Binding a nanobody to a sheet and its loops on a HicA toxin

A surface that mixes hydrophobic and charged side chains poses a double problem, since a binder has to shield the former from water without leaving the latter buried and unpaired. The site considered here, on a bacterial HicA family toxin from a type II toxin-antitoxin system, was of this kind. Its strands and loops presented leucine, phenylalanine and proline alongside lysine, arginine and aspartate.

The target sequence was: MKVSELRRLLSHNDILLKREGGNHDLYFSPLTGRTFPVSRHKTEELAAGTLAAILRQAGLEKTEVS

The starting binder was a nanobody (VHH) of 118 residues: EVQLVESGGGLVQPGGSLRLSCTASGMAGPIKIMGWYRQAPGNQRELAATILPYDRIVYADSVKGRFTISRDKNTVYLQMNSLKPEDTAVYYCHLFAEDYYGYYDDYWGQGTQVTVSS

Predicted starting complex, target first:
């Protein structure tokens, strides 16, 4: 999954941009109450472990394919 | 300096009710999100209820139909009805608002204990 696809998924699931950084943006998930970083390089392909960690922190682990 | 003042916790029997209040002050800008999260011993903090932008309300599945969140300006309330032992936790008020430097940040209350026990 590319970063651009992940960012789109986050925006459709109530995950909010908290702050922009140099290489990563910070997102806040109201579903989990957690803040987590997401790459700013939109064409980058995410490693499976990185994607899984982001989805878990966002509270989308069950809904990642839907 | 942002401050969150929580009240309303306590000990109740199963089936009972409690109403939590949290008043926010010291924000540099408008409040974007206000809500309640909870943490039981040995668990991670989890959503109870929150009010998102454009007055969208989100509840955890475990509390839908029993909890009602509402907000009046800088004060958020959580009406908790039909309480169960599983609702026992420290409840934290949460605020997502702009700080002095123009960044959004999270602010958390100190927590109020809710205990549901026979």

All structures and outcomes were computational predictions, and none was tested by experiment. Residues were numbered sequentially along each chain, without an antibody numbering scheme. Each design was made by mutating the reference, meaning the best binder up to that point, and was then compared with it.

The first design combined L52R, R56L, Y103N and D106P. In the binder's CDR2 loop, Leu52 had rested against target Asp14 and Pro30, and Arg56 had formed a salt bridge with that aspartate. In CDR3, Tyr103 had touched target Arg19, while Asp106 had engaged target Lys18, Phe28 and Thr35. The mutations were predicted to leave the binder far less able to bind. No reliable pose emerged, and the loss could not be assigned to any one change.

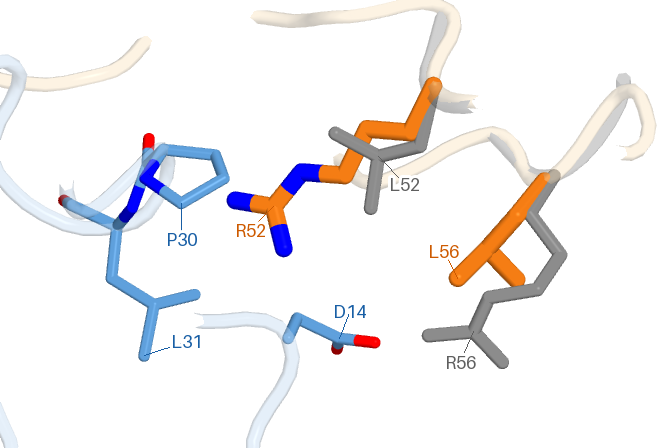
L52R and R56L are overlaid on the reference pose near target Asp14, Pro30 and Leu31, with old side chains in gray, new ones in orange and target residues in blue. Dashes in these pictures mark polar contacts in a single prediction; the text follows the consensus of the predictions, so the two can differ.

K32R altered a CDR1 lysine that had no persistent contact with the target. The predicted effect was probably neutral, and the mutation was not kept. Arginine found no steady partner either, consistent with a conservative exchange outside the contact area.

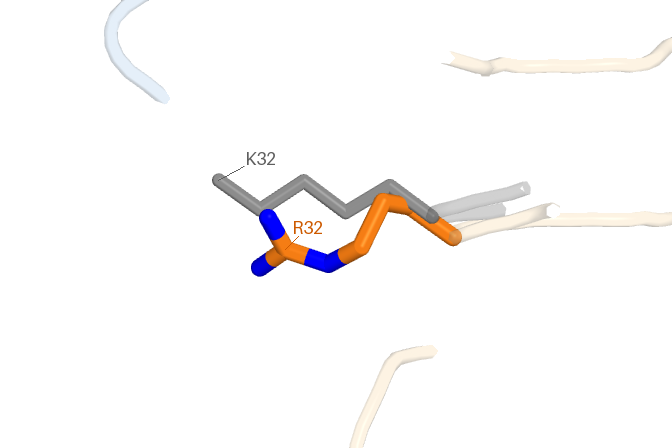
K32R is shown with no target residue near enough to be drawn.

D106Y replaced the aspartate that paired with target Lys18, lay against Phe28 and hydrogen bonded to Thr35. With this mutation, binding was expected to be far poorer. The binder could not be placed with confidence, perhaps because a bulky ring did not fit where a short polar group had sat.

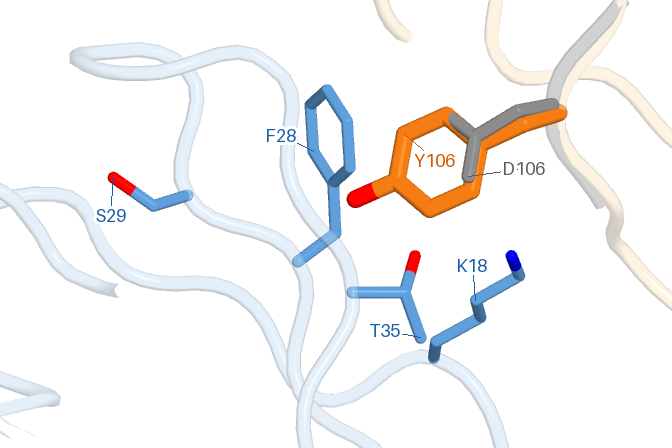
D106Y is overlaid on the reference pose beside target Lys18, Phe28, Ser29 and Thr35.

V58I enlarged a CDR2 valine that only grazed target Leu31. In its presence, modelled binding appeared essentially unaffected, and the reference stood. Isoleucine made fuller contact with that leucine, but the added packing apparently counted for little.

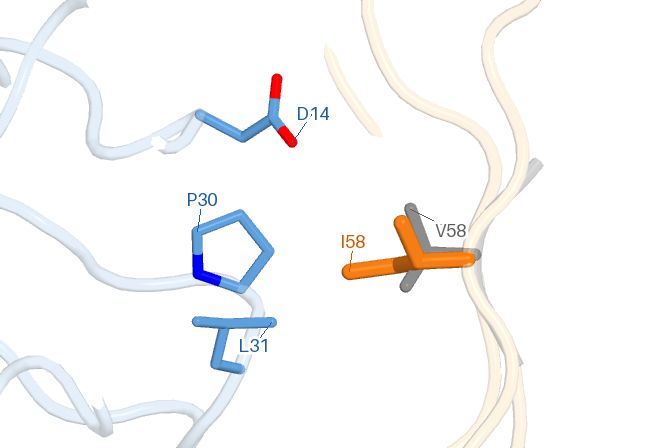
V58I is shown with target Asp14, Pro30 and Leu31.

Another design joined R56N, F96L, Y103R and D106F. Phe96, in CDR3, had covered target Leu16, Lys18 and Phe28, while the other residues had supplied the salt bridges to target Asp14 and Lys18 and the contact with Arg19. This binder was predicted to grip far more loosely than the reference. It had no dependable pose. An aromatic ring at position 106 might have sufficed for this, as with D106Y, but the effects were not separable.

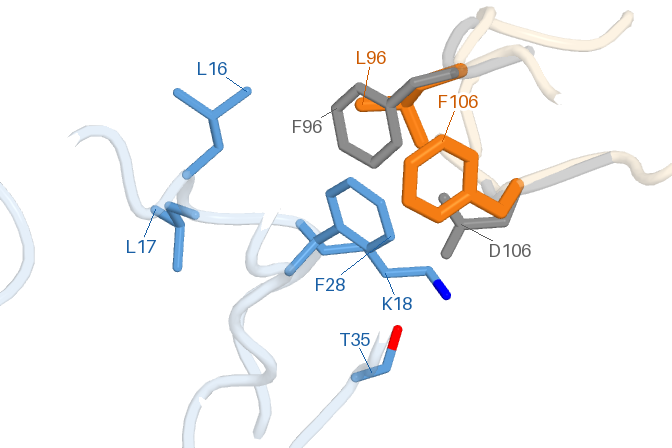
D106F and F96L are overlaid on the reference pose with target Leu16, Leu17, Lys18, Phe28 and Thr35.

T50V changed a CDR2 threonine that brushed target Pro30. The variant was predicted to be about as able to bind as the reference, and was not retained. Both Val50 and binder Ile33 now lay against that proline, so extra hydrophobic contact with this target loop again brought no evident benefit.

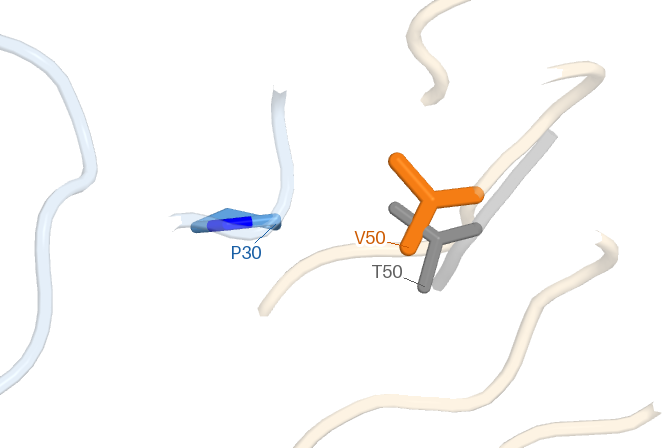
T50V is shown beside target Pro30.

I33D, F96L, Y103R and D105A were made together. Binder Ile33 and Phe96 had shared target Leu16 and Phe28, Tyr103 had met target Arg19, and Asp105 had paired with target Lys18. The prediction was a severe impairment, with no trustworthy pose. Placing a charge beside the hydrophobic patch while removing its aromatic cover was one plausible cause.

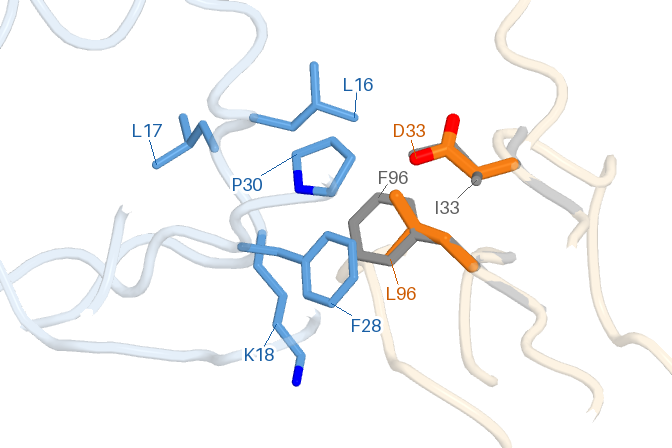
F96L and I33D are overlaid on the reference pose with target Leu16, Leu17, Lys18, Phe28 and Pro30.

F96D alone replaced the ring that lay across target Leu16, Lys18 and Phe28. Binding was expected to be much poorer, and no well-defined complex was obtained. Although a carboxylate could in principle pair with the lysine, it was probably costly to bury against the leucine and phenylalanine.

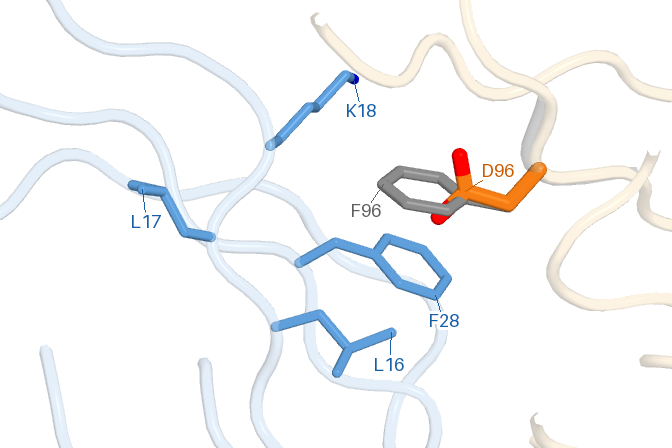
F96D is overlaid on the reference pose with target Leu16, Leu17, Lys18 and Phe28.

The next design carried I33T, Y104F, D105E and D106N. Ile33 had contacted target Leu16 and Phe28, Tyr104 had leaned on target Lys18, and both aspartates had formed salt bridges with that lysine. With these mutations, predicted binding appeared enhanced, and all four passed into a new reference.

Binder Thr33 touched the target only lightly, Phe104 made a backbone hydrogen bond with target Lys18, and Glu105 preserved its salt bridge. Asn106 gave up the ion pair but still met target Phe28 and hydrogen bonded to Thr35, suggesting that size and polarity mattered more than charge there. Binder Arg56 also settled against target Asp14, while binder Tyr37 lost contact with target Thr32. No single mutation could be credited.

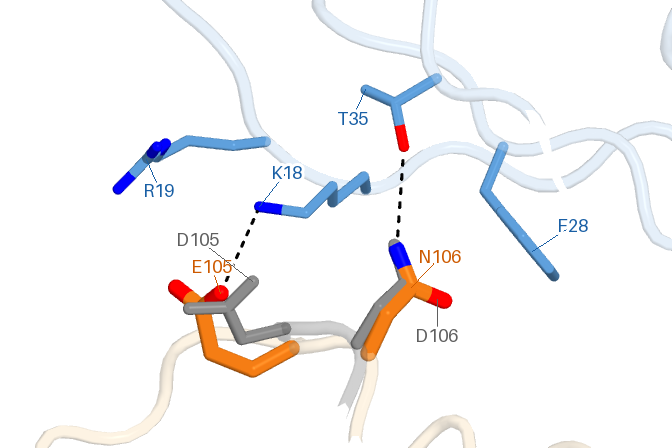
D106N and D105E are shown with target Lys18, Arg19, Phe28 and Thr35.

R56S removed the arginine that both lay against target Asp14 and paired with its charge. The resulting binder was predicted to hold the target more loosely than the new reference. Serine made no lasting contact and the pose changed, as might follow if the salt bridge had helped to orient the binder.

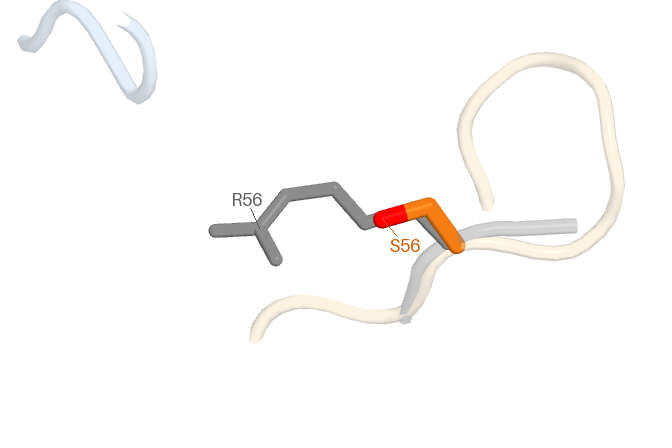
R56S is shown with the reference overlaid on the new pose and no target residue near enough to be drawn.

P53S, R56V, F96M and F104P were then combined. Pro53 had skimmed target Leu16, Arg56 had paired with target Asp14, Phe96 had covered the hydrophobic patch, and Phe104 had hydrogen bonded to target Lys18. The set was predicted to leave the binder much less able to bind. In an altered pose, Ser53 hydrogen bonded to target Asp14, Met96 met target Ser11 and Pro104 met target Arg8, while Val56 had no steady partner. The shift probably reflected the loss of several anchors at once.

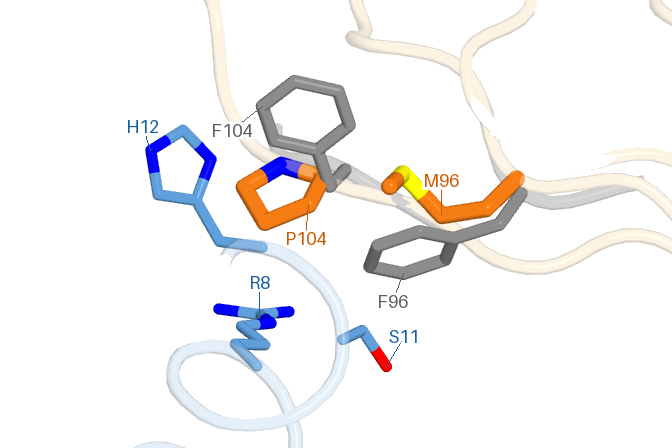
F96M and F104P are shown near target Arg8, Ser11 and His12, with the reference overlaid on the new pose.

Y103G removed the CDR3 ring that rested on target Arg19. The computed outcome was a probable improvement, and this design became the reference. Glycine itself hardly reached target Lys18 and Arg19, but binder Asp99 gained a salt bridge to that arginine. Binder Phe104 now bonded backbone to backbone with target Lys18, and binder Lys32 lay against target Leu16. A smaller, more flexible residue may have let the loop settle against the strand.

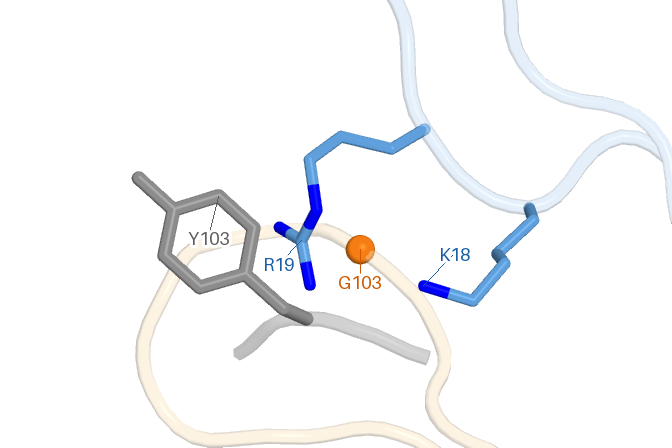
Y103G is shown with target Lys18 and Arg19.

F96N put a neutral amide in place of the ring covering target Leu16, Lys18 and Phe28. Binding was expected to be far poorer. The binder moved, leaving Asn96 in only glancing contact with target Ser11. Together with F96D, this suggested that losing the large hydrophobic surface was damaging even when no charge was introduced.

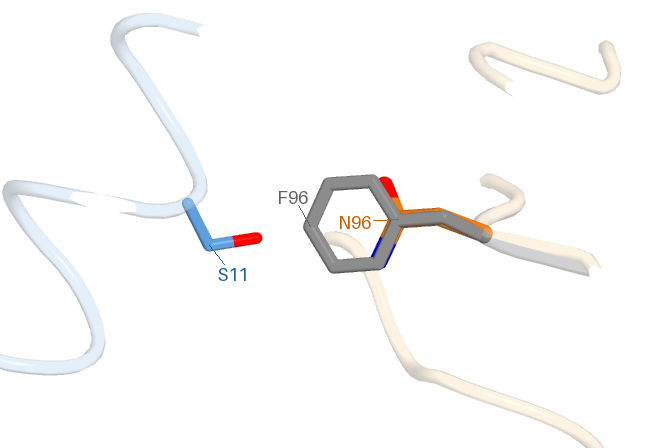
F96N is shown near target Ser11, with the reference overlaid on the new pose.

Y101G was combined with the reversions F104Y, E105D and N106D. Tyr101 had only brushed target Arg19, Phe104 and Glu105 had held target Lys18, and Asn106 had met target Phe28 and Thr35. In this design, modelled binding appeared diminished, so the reference was kept.

Gly101 had no stable contact, Tyr104 added a backbone hydrogen bond to target Arg19, and Asp106 regained the salt bridge to target Lys18. Binder Tyr37 and Trp108 picked up target Thr32 and Gly33, respectively, whereas binder Lys32 and Arg56 lost their packing against target Leu16 and Asp14. These mixed changes did not clearly explain the decline.

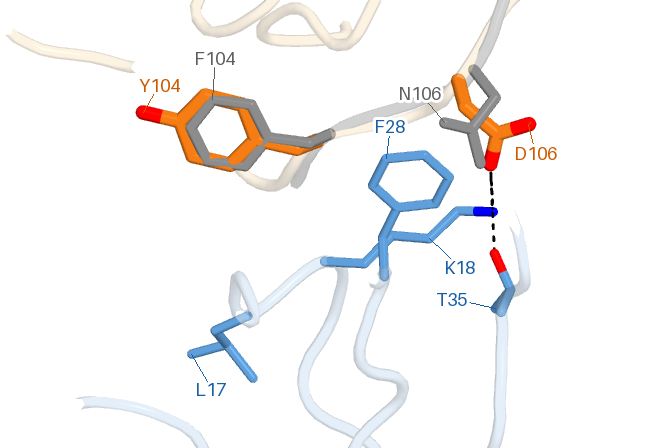
F104Y and N106D are shown with target Leu17, Lys18, Phe28 and Thr35.

V58P replaced the valine lying just within reach of target Asp14 and Leu31. The binder was predicted to grip about as tightly as the reference, which stayed unchanged. Proline still grazed the leucine, and its tolerance, like that of isoleucine, suggested a peripheral position.

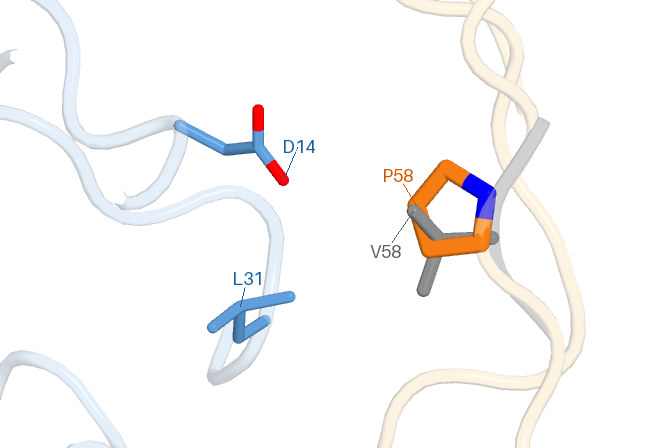
V58P is shown with target Asp14 and Leu31.

L52S shortened the CDR2 leucine that sat against target Asp14 and Pro30. This was predicted to leave the binder far less able to bind. The pose changed and serine retained only slight contact with the aspartate, implying that the nonpolar bulk of leucine had helped to seat CDR2.

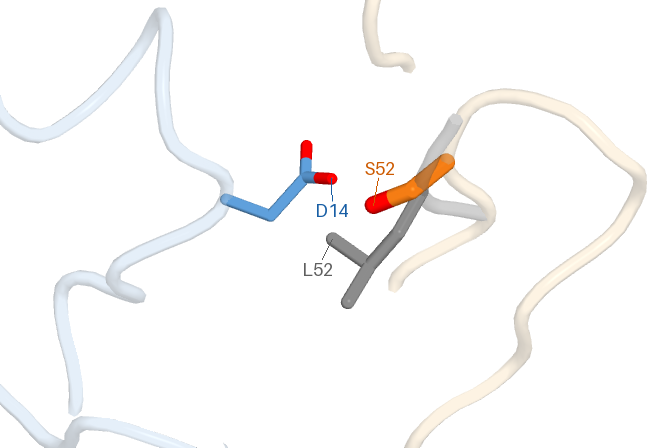
L52S is shown near target Asp14, with the reference overlaid on the new pose.

The best design overall therefore carried I33T, Y103G, Y104F, D105E and D106N. It was predicted to bind far better than the starting nanobody, although its interface was modelled with only moderate confidence.

Its sequence was: EVQLVESGGGLVQPGGSLRLSCTASGMAGPIKTMGWYRQAPGNQRELAATILPYDRIVYADSVKGRFTISRDKNTVYLQMNSLKPEDTAVYYCHLFAEDYYGGFENYWGQGTQVTVSS

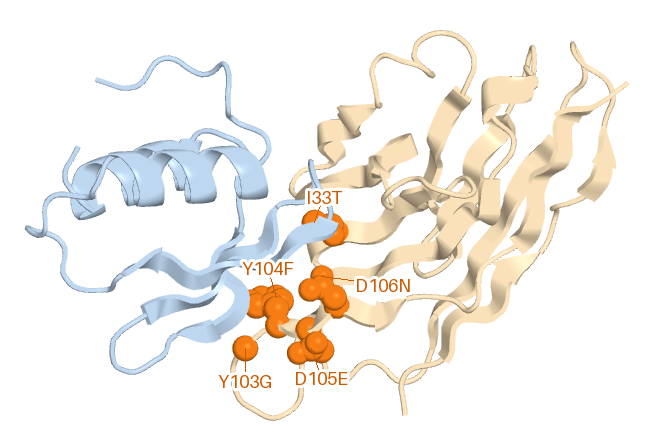
The final complex is shown with the target in pale blue, the binder in pale orange and the side chains that differ from the start as orange spheres.

Taken together, the predictions favored a binder with phenylalanine at position 96 over target Leu16, Lys18 and Phe28, leucine at 52 against target Asp14 and Pro30, and arginine at 56 paired with target Asp14. Single mutations supported each of these, as well as glycine at 103, which accompanied the pairing of binder Asp99 with target Arg19. Binder Phe104 and Glu105 at target Lys18, and the small polar Asn106 at target Phe28 and Thr35, were favored only as part of a group. Binder Tyr37, Gln44, Leu47 and His94 completed the interface but were never varied.

The changes to avoid, on these predictions, were small polar residues at binder positions 52, 56 and 96 and a bulky ring at 106. Extra hydrophobic contact from positions 50 and 58 was tolerated but offered no predicted gain.